# Reshaping a Minibinder Against a Thioesterase Domain

Target, a 4-hydroxybenzoyl-CoA thioesterase domain protein from Parvibaculaceae: MTAPAWDHENPYVASFKVQDADIDAFGHVNNAVYVRWINDGAWEHSKSLGLDFEKYRELDSGVIVVRHEIDYKSSAMPGETALVATWISANDGRVRLSRRFQICDEATGRTLVRAHTNFAVIALTSGRPRRMPQEFIEGYPVMWPAD

Binder, the 78-residue starting design: ELVRVSFLLAGGGVLTLDLTPEEAEEYYEDQKEFFDDMKEAAREEGDEDYLEELEEFWEEWSELIEKLREAAEERRRQ

Predicted structure:
């Protein structure tokens, strides 16, 4: 088995096995499952960077989803394992953070989903957009693209 | 009467705000001012690429805020 042809170098990759509960009445993985995998993969990546809820509370800063754009390319099948790759694709050092995602089937390498998410940085106490703390500027490095 | 507005945080947490309709509208106007200040700063630095990014981001953000304000008004009318 070769690694999937990721869109860019050095993704963070999370792994999710298709469960029976993920399959709809038509034998396909429910589209909402891909959104769950995207969100979980992004959060796993954030935690691996040291930016978890404890850090968010300490800094009075968090990220909210402003927009998801999701392209469904192929369906995952029962028993397969989805590899969710993510990259920080933009960090303006102010208020905006963006991610790109690619979900591939582990066994075949075929792309199941591509996605793009825009986030806003907010103060947790007020819910207002805020200038991100230095810890977010440094802690969410842009990995898009690689040469 | 208070309108409860909730946002999904990255990581699955929920941020909840309790706002009057007037507070919700003020919230929108405050956010617009925040973004206008950022755009002015980008203009002063001569960063045209970033200014364009801020304009696009404001469009996305303003749509989110407007939908929440509209939802609050709709609930108040019920």
């Amino acid at each position: 088995m070769t690694a999937p042809a990721w869109d860019h170098e050095n993704p963070y990759v999370a792994s999710f096995k298709v469960q029976d509960a993920d399959i709809d009445a038509f034998g396909h993985v429910n589209n909402a499952v891909y959104v769950r995998w995207i969100n979980d993969g992004a959060w796993e990546h954030s935690k691996s960077l040291g930016l978890d809820f404890e850090k968010y509370r300490e800094l009075d800063s968090g990220v909210i989803v402003v927009r998801h754009e999701i392209d469904y390319k192929s369906s995952a099948m029962p028993g397969e394992t989805a590899l969710v790759a993510t990259w920080i694709s933009a960090n303006d050092g102010r208020v905006r953070l963006s991610r790109r995602f690619q979900i591939c089937d582990e066994a075949t390498g075929r792309t199941l989903v591509r996605a793009h998410t825009n986030f806003a940085v907010i103060a947790l106490t007020s819910g207002r957009p805020r200038r991100m703390p230095q810890e977010f500027i440094e802690g969410y490095p842009v990995m898009w693209p690689a040469d | 009467e208070l309108v409860r507005v909730s946002f999904l945080l990255a990581g699955g947490g929920v941020l909840t705000l309790d706002l009057t309709p007037e507070e919700a509208e003020e919230y929108y106007e405050d956010q617009k001012e925040f973004f206008d200040d950022m755009k002015e700063a980008a203009r002063e630095e001569g960063d045209e690429d970033y200014l364009e990014e801020l304009e696009e981001f404001w469009e996305e953000w303003s749509e989110l805020i407007e939908k929440l304000r509209e939802a609050a008004e709709e609930r108040r009318r019920q």

Enzymes of this family cleave the thioester bond that links an acyl group to coenzyme A. Every structure and every outcome below was computed, not measured, so each statement about binding is a prediction, and whether any of these designs truly binds is unknown.

The target's site combined three surfaces. Its strands offered a greasy strip, including Ile64, Val66 and Ala120. Its helices brought Trp43 and, close by, the polar Asn39. Its loops were rich in positive charge, with Arg94, Arg128 and Arg130, interrupted by the acidic Asp92.

The starting binder met this site with one edge strand and two helices. On strand 1, Phe7 lay against the target's Ile64 and Leu9 against Leu124. In the following loop, Ala10 touched Trp43 and Val63 and shared a backbone hydrogen bond with Val63. On helix 1, Tyr27, Asp30, Gln31, Phe34 and Met38 faced the target's arginine-rich loops. On helix 2, Tyr50, Phe57, Glu60, Trp61 and Leu64 ran from Asp92 to the greasy strip.

In each trial, mutations were made in the best design so far and the mutant was compared with it.

## 1. Leu8→Glu

It would seem that Leu8→Glu left predicted affinity for the target about where it was. Leu8, on strand 1, had made only light contact with the target's Val63, Ile64 and Val65. Glu8 hydrogen-bonded to the target's Asn39 and paired backbone to backbone with Val65. The new polar contact probably made up for the lost greasy one. The starting design remained the best so far.

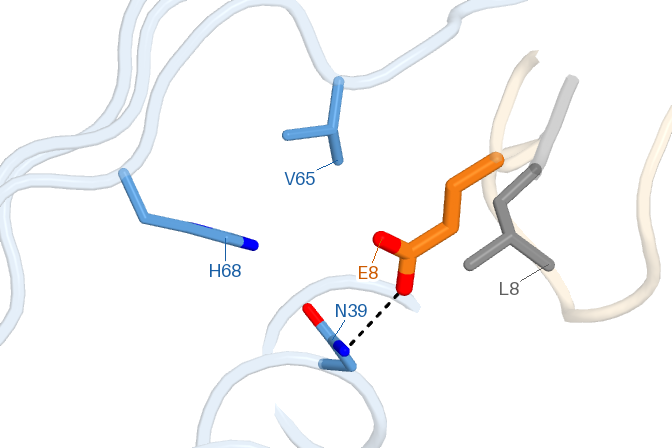
Close-up of Leu8→Glu, with the old side chain gray, the new one orange, and the target's Asn39, Val65 and His68 blue. Dashes in these pictures mark polar contacts in a single prediction; the text goes by what most predictions agree on, which may be fewer bonds.

## 2. Gln31→Glu

In simulations of the complex with the target, the Gln31→Glu mutant bound far less favorably than the best design so far. Gln31, on helix 1, had rested against the target's Arg128 and Pro129. The model could not place Glu31 reliably. An acid near an arginine might have been expected to help, so the contacts do not explain this large predicted loss. Gln31 was kept.

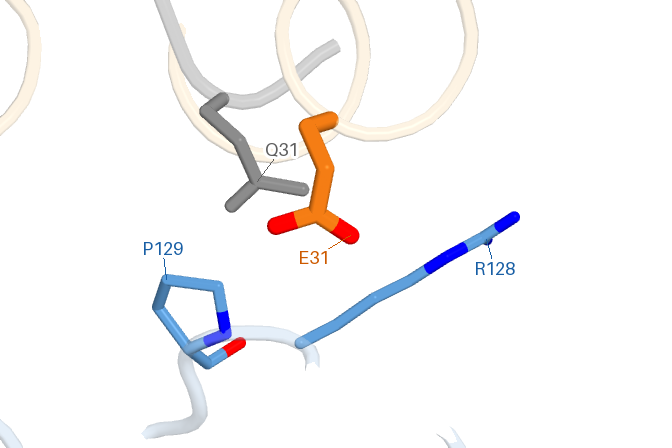
Close-up of Gln31→Glu beside the target's Arg128 and Pro129.

## 3. Ala10→Gly and Gln31→Arg

Predicted affinity after Ala10→Gly and Gln31→Arg stood far below that of the best design so far. Ala10, in the loop after strand 1, had touched the target's Trp43 and Val63, while Gln31 had covered Arg128 and Pro129. Neither replacement settled into a dependable position. Glycine has no side chain to offer Trp43, and Arg31 would bring positive charge towards Arg128; either may have contributed, but the pair cannot be separated. Both original residues stayed.

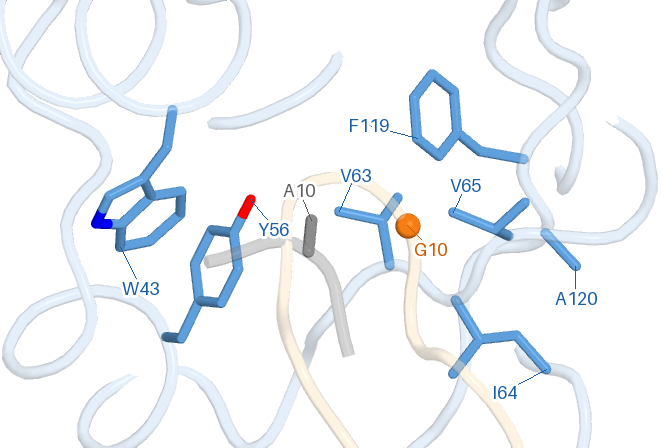
Close-up of Ala10→Gly, the mutant laid onto the earlier design's pose, near the target's Trp43, Val63 and Phe119.

## 4. Phe57→Tyr

Swap in Phe57→Tyr and the binder ended up much weaker, by prediction. Phe57, on helix 2, had pressed its ring against the target's Val95, Arg96 and Ala120. Tyr57 keeps the ring and adds a hydroxyl, yet the model found no trustworthy placement for it. The likely difficulty was a polar group brought into a largely greasy contact. Phe57 was retained.

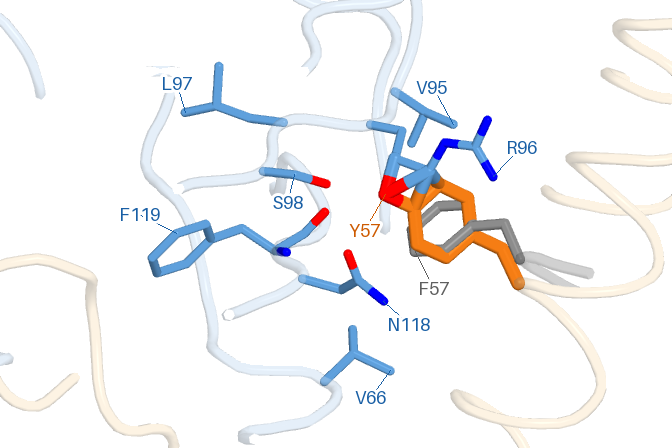
Close-up of Phe57→Tyr among the target's Val66, Val95, Arg96 and Phe119.

## 5. Glu53→Tyr

With Glu53→Tyr on the binder, computed affinity decreased relative to the best design so far. Glu53, one helical turn before Phe57, had made only a glancing contact with the target's Arg96. The position of Tyr53 was left uncertain. The mutation removed a negative charge near an arginine, which may account for the loss. Glu53 stayed in place.

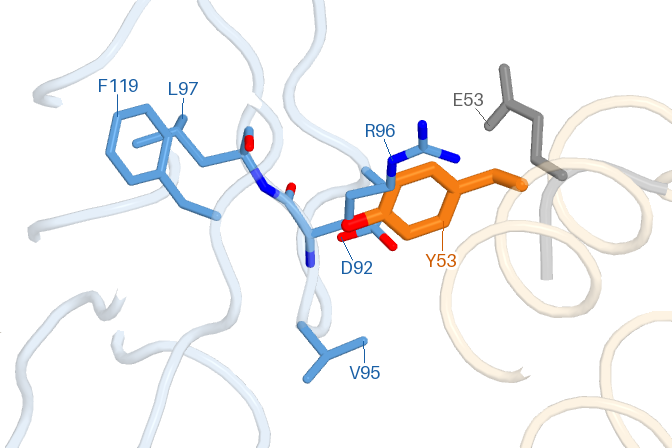
Close-up of Glu53→Tyr, the mutant laid onto the earlier design's pose, near the target's Asp92, Val95 and Arg96.

## 6. Phe34→Leu and Phe57→Leu

It would seem that Phe34→Leu and Phe57→Leu together left predicted affinity for the target lower. Phe34, on helix 1, had covered the target's Val95, Pro129 and Arg130; Phe57, on helix 2, had covered Val95, Arg96 and Ala120. Neither leucine was placed with certainty. Leucine is greasy but lacks the broad, flat ring, so lost aromatic surface is a reasonable inference, though the share of each mutation is unknown. Both phenylalanines were kept.

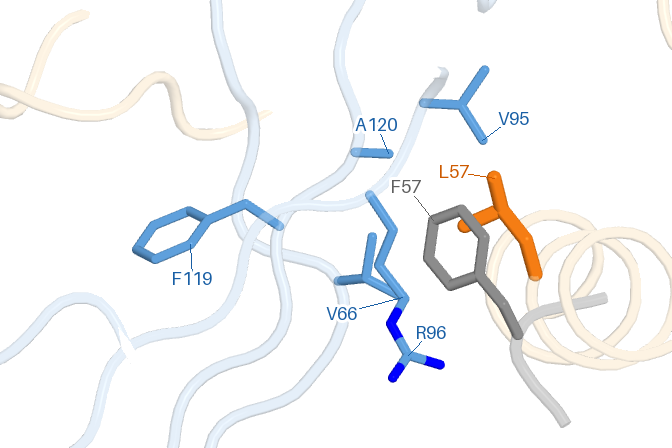
Close-up of Phe57→Leu near the target's Val66, Val95, Arg96 and Ala120.

## 7. Leu8→Val and Phe34→Leu

In modelled complexes with the target, the mutant carrying Leu8→Val and Phe34→Leu bound far less favorably than the best design so far. Leu8 had only brushed the target's Val63, Ile64 and Val65, whereas Phe34 had lain firmly over Val95, Pro129 and Arg130. The new side chains had no well-defined positions. Both were smaller than the originals, so lost contact area may be to blame, but the two effects cannot be divided. Neither mutation was carried forward.

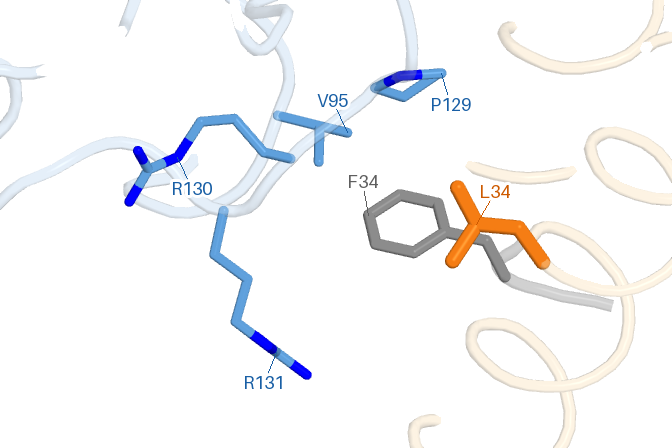
Close-up of Phe34→Leu near the target's Val95, Pro129, Arg130 and Arg131.

## 8. Phe57→Arg

Predicted affinity after Phe57→Arg stood far below that of the best design so far. The mutation replaced the greasy ring over the target's Val95, Arg96 and Ala120 with a long, positively charged chain, for which the model gave no reliable position. Positive charge near Arg96, and near Arg94 beyond it, was probably unwelcome. Phe57 stayed.

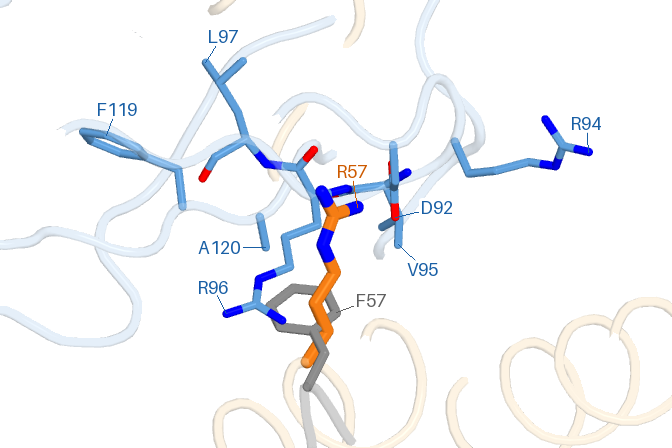
Close-up of Phe57→Arg, the mutant laid onto the earlier design's pose, near the target's Arg94, Val95, Arg96 and Ala120.

## 9. Tyr50→Phe

Swap in Tyr50→Phe and the binder ended up far weaker in the predictions. Tyr50, near the start of helix 2, had hydrogen-bonded to the target's Asp92 and lain against Asp92 and Arg94. Phenylalanine differs only in lacking the hydroxyl, so it cannot make that side-chain hydrogen bond. Its loss is the likeliest reason, although Phe50 itself was not placed with confidence. Tyr50 was kept.

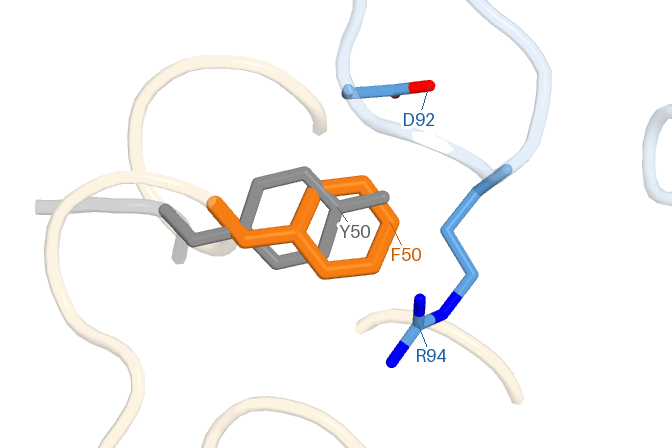
Close-up of Tyr50→Phe, the mutant laid onto the earlier design's pose, beside the target's Asp92 and Arg94.

## 10. Leu9→Tyr and Glu60→Asp

With Leu9→Tyr and Glu60→Asp on the binder, predicted affinity decreased relative to the best design so far. Leu9, on strand 1, had sat against the target's Leu124; Glu60, on helix 2, had hydrogen-bonded to Asn118. Neither new side chain had a clear resting place. Aspartate keeps the charge but is shorter, and may not have reached Asn118 as well; tyrosine may have been too bulky for the strand. The mutant does not show which mattered, and the best design so far was unchanged.

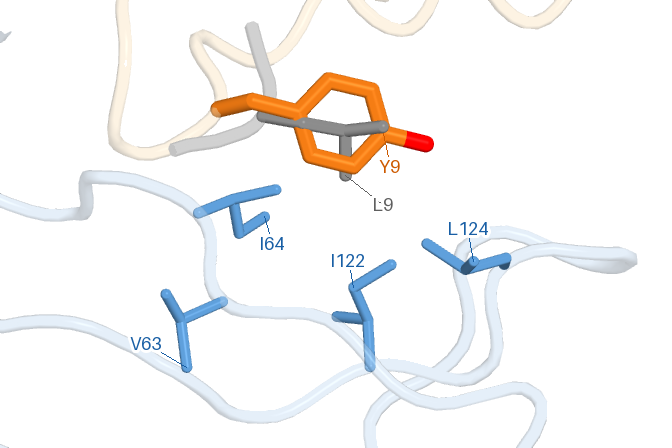
Close-up of Leu9→Tyr near the target's Val63, Ile64, Ile122 and Leu124.

## 11. Leu8→Met and Phe35→Tyr

It would seem that Leu8→Met and Phe35→Tyr left predicted affinity for the target lower. Both original residues were marginal: Leu8 grazed the target's Val63, Ile64 and Val65, and Phe35, on helix 1, grazed Val95 and Pro129. The replacements were poorly defined in the model. With so little contact at either position beforehand, the interface offers no clear reason for the loss. Leu8 and Phe35 were retained.

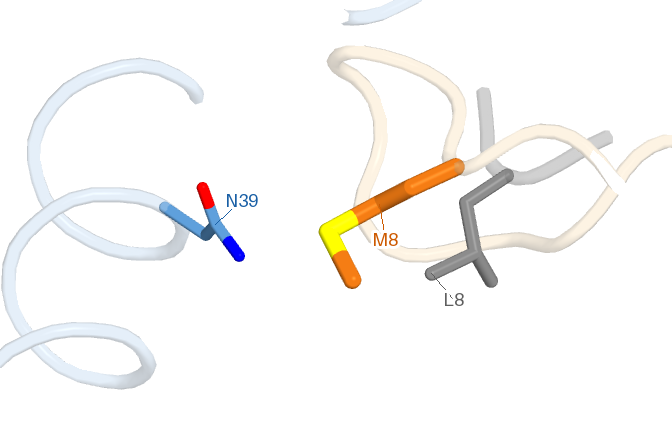
Close-up of Leu8→Met beside the target's Asn39.

## 12. Gly13→Leu and Phe34→Ile

In simulations of the complex with the target, the Gly13→Leu and Phe34→Ile mutant bound far less favorably than the best design so far. Gly13, on strand 2, had no lasting contact with the target, while Phe34 had covered Val95, Pro129 and Arg130. Neither new residue was modelled in a secure position. Isoleucine lacks the aromatic ring of Phe34, a plausible cause, but Gly13→Leu cannot be excluded as another. Both original residues remained.

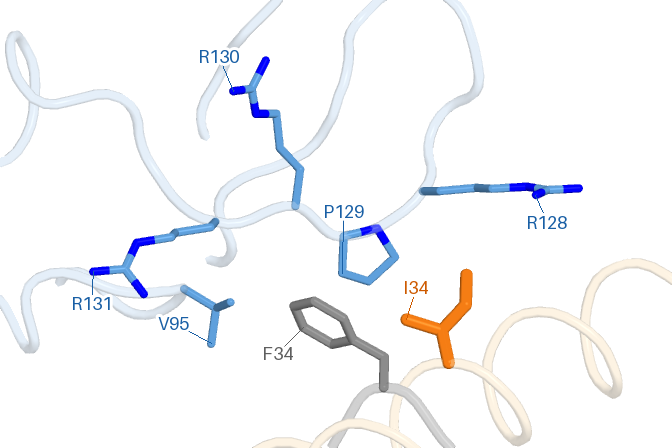
Close-up of Phe34→Ile near the target's Val95, Pro129, Arg130 and Arg131.

## 13. Gly11→Leu and Phe35→Glu

Predicted affinity after Gly11→Leu and Phe35→Glu stood far below that of the best design so far. Gly11, in the loop after strand 1, had just reached the target's Trp43, and Phe35 had lightly met Val95 and Pro129. The model was unsure of both replacements. Leucine may have been too large for the loop, and glutamate put charge where a greasy ring had been; their contributions remain tangled. Neither was carried forward.

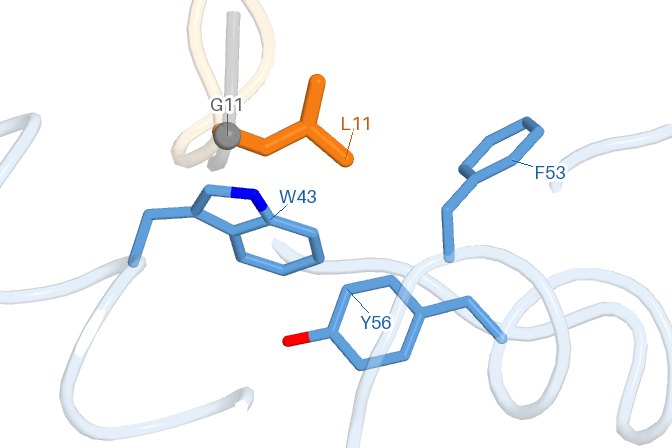
Close-up of Gly11→Leu near the target's Trp43, Phe53 and Tyr56.

## 14. Phe7→Leu and Ala10→Met

Swap in Phe7→Leu and Ala10→Met and the binder ended up stronger, by prediction. Leu7 held the contact with the target's Ile64 and added Gly127. Met10 kept the backbone hydrogen bond with Val63 and the contacts with Trp43 and Val63, and also reached Ala42 and Phe119. The longer greasy side chain at position 10 probably filled space that alanine left open, though the gain belongs to the pair. Both mutations were carried forward in a new best design.

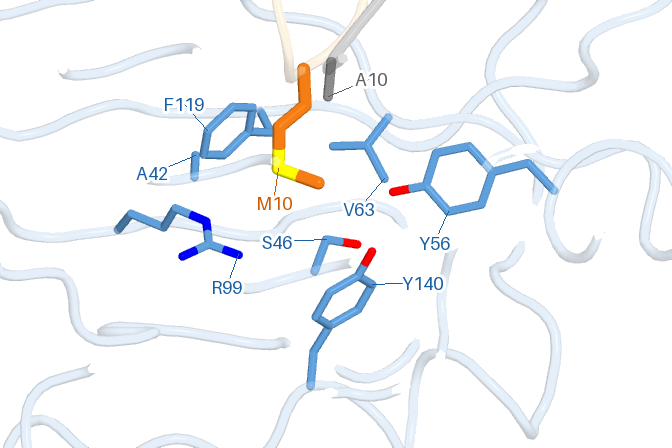
Close-up of Ala10→Met among the target's Ala42, Val63, Phe119 and Tyr140.

## 15. Leu8→Glu and Tyr50→Glu

With Leu8→Glu and Tyr50→Glu on the binder, computed affinity roughly matched that of the best design so far. Glu8 again hydrogen-bonded to the target's Asn39 and kept its backbone pairing with Val65. Glu50 gave up tyrosine's hydrogen bond to Asp92 and placed like charge near it, but formed salt bridges with Arg94 and Arg96. Attraction to the arginines may have offset repulsion from Asp92. Neither mutation was carried forward.

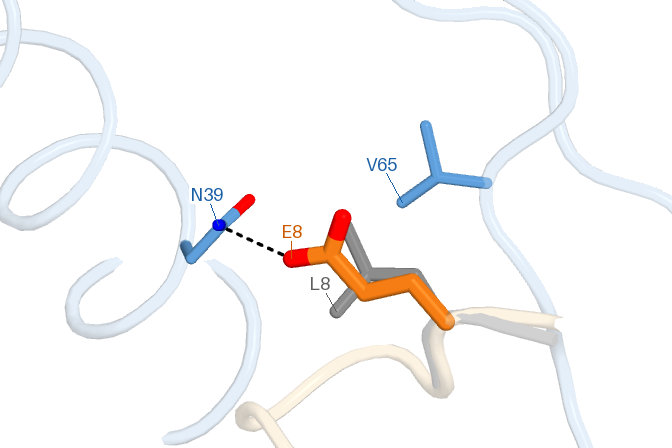
Close-up of Leu8→Glu beside the target's Asn39 and Val65.

## 16. Leu8→Glu and Leu9→Met

It would seem that Leu8→Glu and Leu9→Met left predicted affinity for the target higher. Glu8 gained a hydrogen bond to the target's Asn39 while keeping its backbone pairing and contact with Val65. Leu9 had touched Ile64; Met9 touched both Ile64 and Gly62. One polar and one greasy contact were thus added, a likely basis for the gain, which cannot be assigned to either mutation alone. Both joined Leu7 and Met10 in the best design so far.

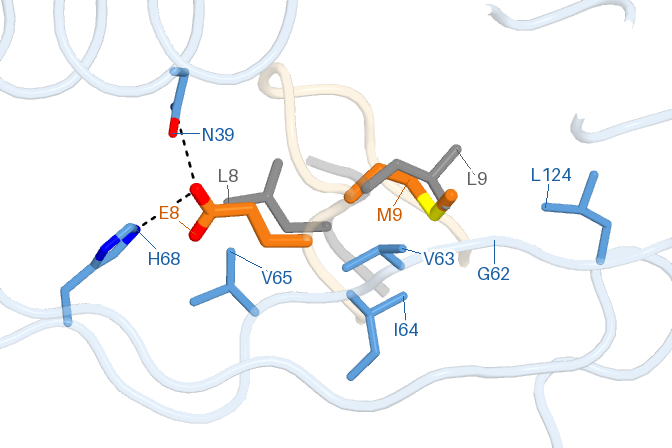
Close-up of Leu8→Glu and Leu9→Met near the target's Asn39, Gly62, Ile64 and Val65.

## 17. Glu8→Arg and Phe34→Tyr

In modelled complexes with the target, the Glu8→Arg and Phe34→Tyr mutant bound far less favorably than the best design so far. Arg8 kept the backbone pairing with the target's Val65 but lost the hydrogen bond to Asn39. Tyr34 still met Val95 and Pro129 but no longer Arg130, and the binder's Met38 lost its contact with Arg94. These lost contacts fit the direction of the result, without showing which mutation weighed more. Glu8 and Phe34 were kept.

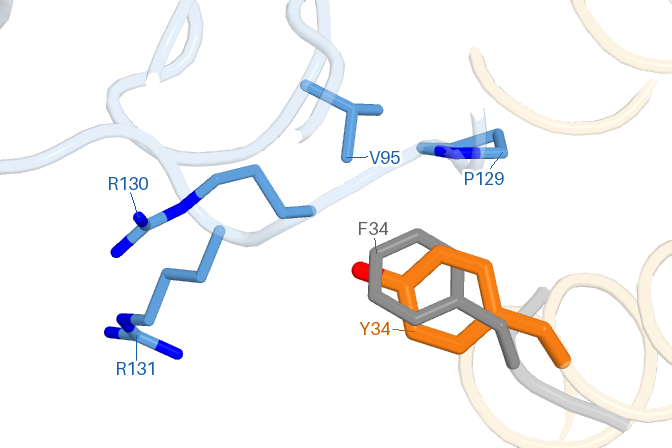
Close-up of Phe34→Tyr near the target's Val95, Pro129, Arg130 and Arg131.

## 18. Glu1→Gly

Predicted affinity after Glu1→Gly stood above that of the best design so far. Residue 1, at the binder's free end, had no steady contact with the target before or after. Elsewhere, Met9 gained the target's Tyr56, Met10 gained Tyr140 and Leu15 gained Leu124, while Gln31 lost Pro129. How a change at the chain end would bring about these shifts is not evident from the contacts. Gly1 was carried forward.

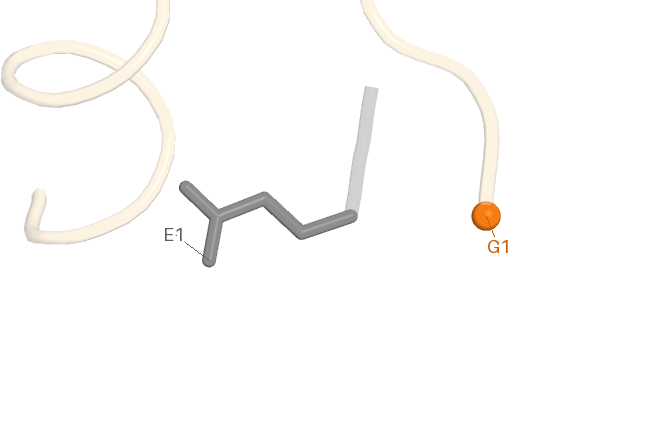
Close-up of Glu1→Gly, the old binder laid onto the new pose, with no target residue close enough to be drawn.

## 19. Gly11→Asn

Swap in Gly11→Asn and the binder ended up far weaker, by prediction. Gly11 had skirted the target's Asn39, Asp40 and Trp43; Asn11 lay more firmly against Trp43. Asp30 also gained Arg128 and Gln31 gained Pro129, while Met9 lost Tyr56. That single loss hardly accounts for so large a drop; a side chain may simply have been too bulky for this loop. Gly11 was kept.

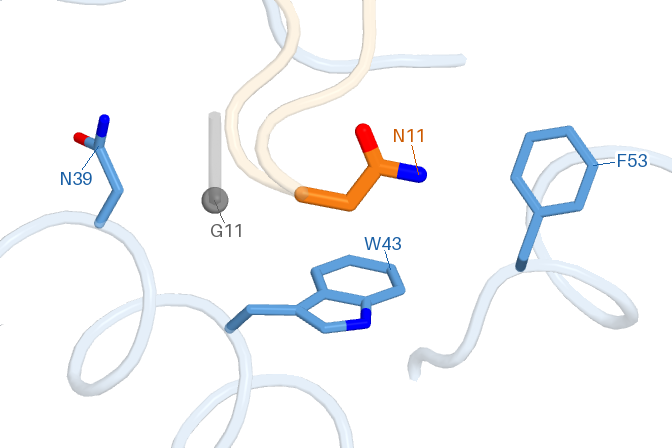
Close-up of Gly11→Asn near the target's Asn39, Trp43 and Phe53.

## The final design

The best design overall was the one reached with Glu1→Gly. It also carried Phe7→Leu, Leu8→Glu, Leu9→Met and Ala10→Met, and its predicted affinity stood far above that of the starting design.

Binder, the final design: GLVRVSLEMMGGGVLTLDLTPEEAEEYYEDQKEFFDDMKEAAREEGDEDYLEELEEFWEEWSELIEKLREAAEERRRQ

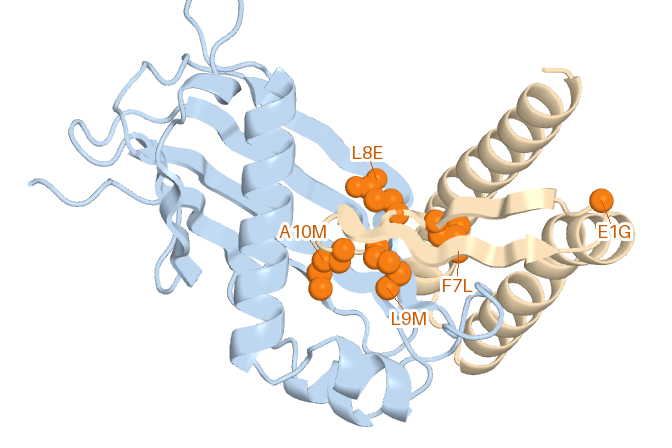
The whole final complex, with the target pale blue, the binder pale orange, and the side chains that differ from the start shown as orange spheres.

## What this target wants from a binder

The predictions favor an edge strand with greasy, flexible side chains where it meets the target's strands. At position 10, methionine belonged to a winning pair and glycine to a losing one, which suggests that size is useful beside Trp43, Val63 and Phe119. Leucine at 7 and methionine at 9 also arrived in winning pairs, so their separate worth is unproven. Position 8 accepted glutamate, which can reach Asn39; alone it merely held level with leucine. Valine, methionine and arginine there appeared only in losing pairs.

On the helices, the predictions favor phenylalanine at 57, facing Val95, Arg96 and Ala120: tyrosine and arginine each failed there alone. Phenylalanine also looks best at 34, although leucine, isoleucine and tyrosine were tried there only alongside other mutations. Position 50 seems to need a polar partner for the Asp92 and Arg94 region. Tyrosine served, phenylalanine did not, and glutamate held level in a pair. Glutamate is favored at 53, near Arg96, and probably at 60, where it meets Asn118. Tyr27, Trp61 and Leu64 make contacts that look valuable, but they were never varied.

The predictions advise against filling Gly11, against positive charge at 57 near the target's arginines, and against replacing Gln31, even with an acid that simple charge matching would recommend. The gain from glycine at position 1 is a reminder that a residue far from the interface can still matter in the predictions, for reasons the contacts do not reveal.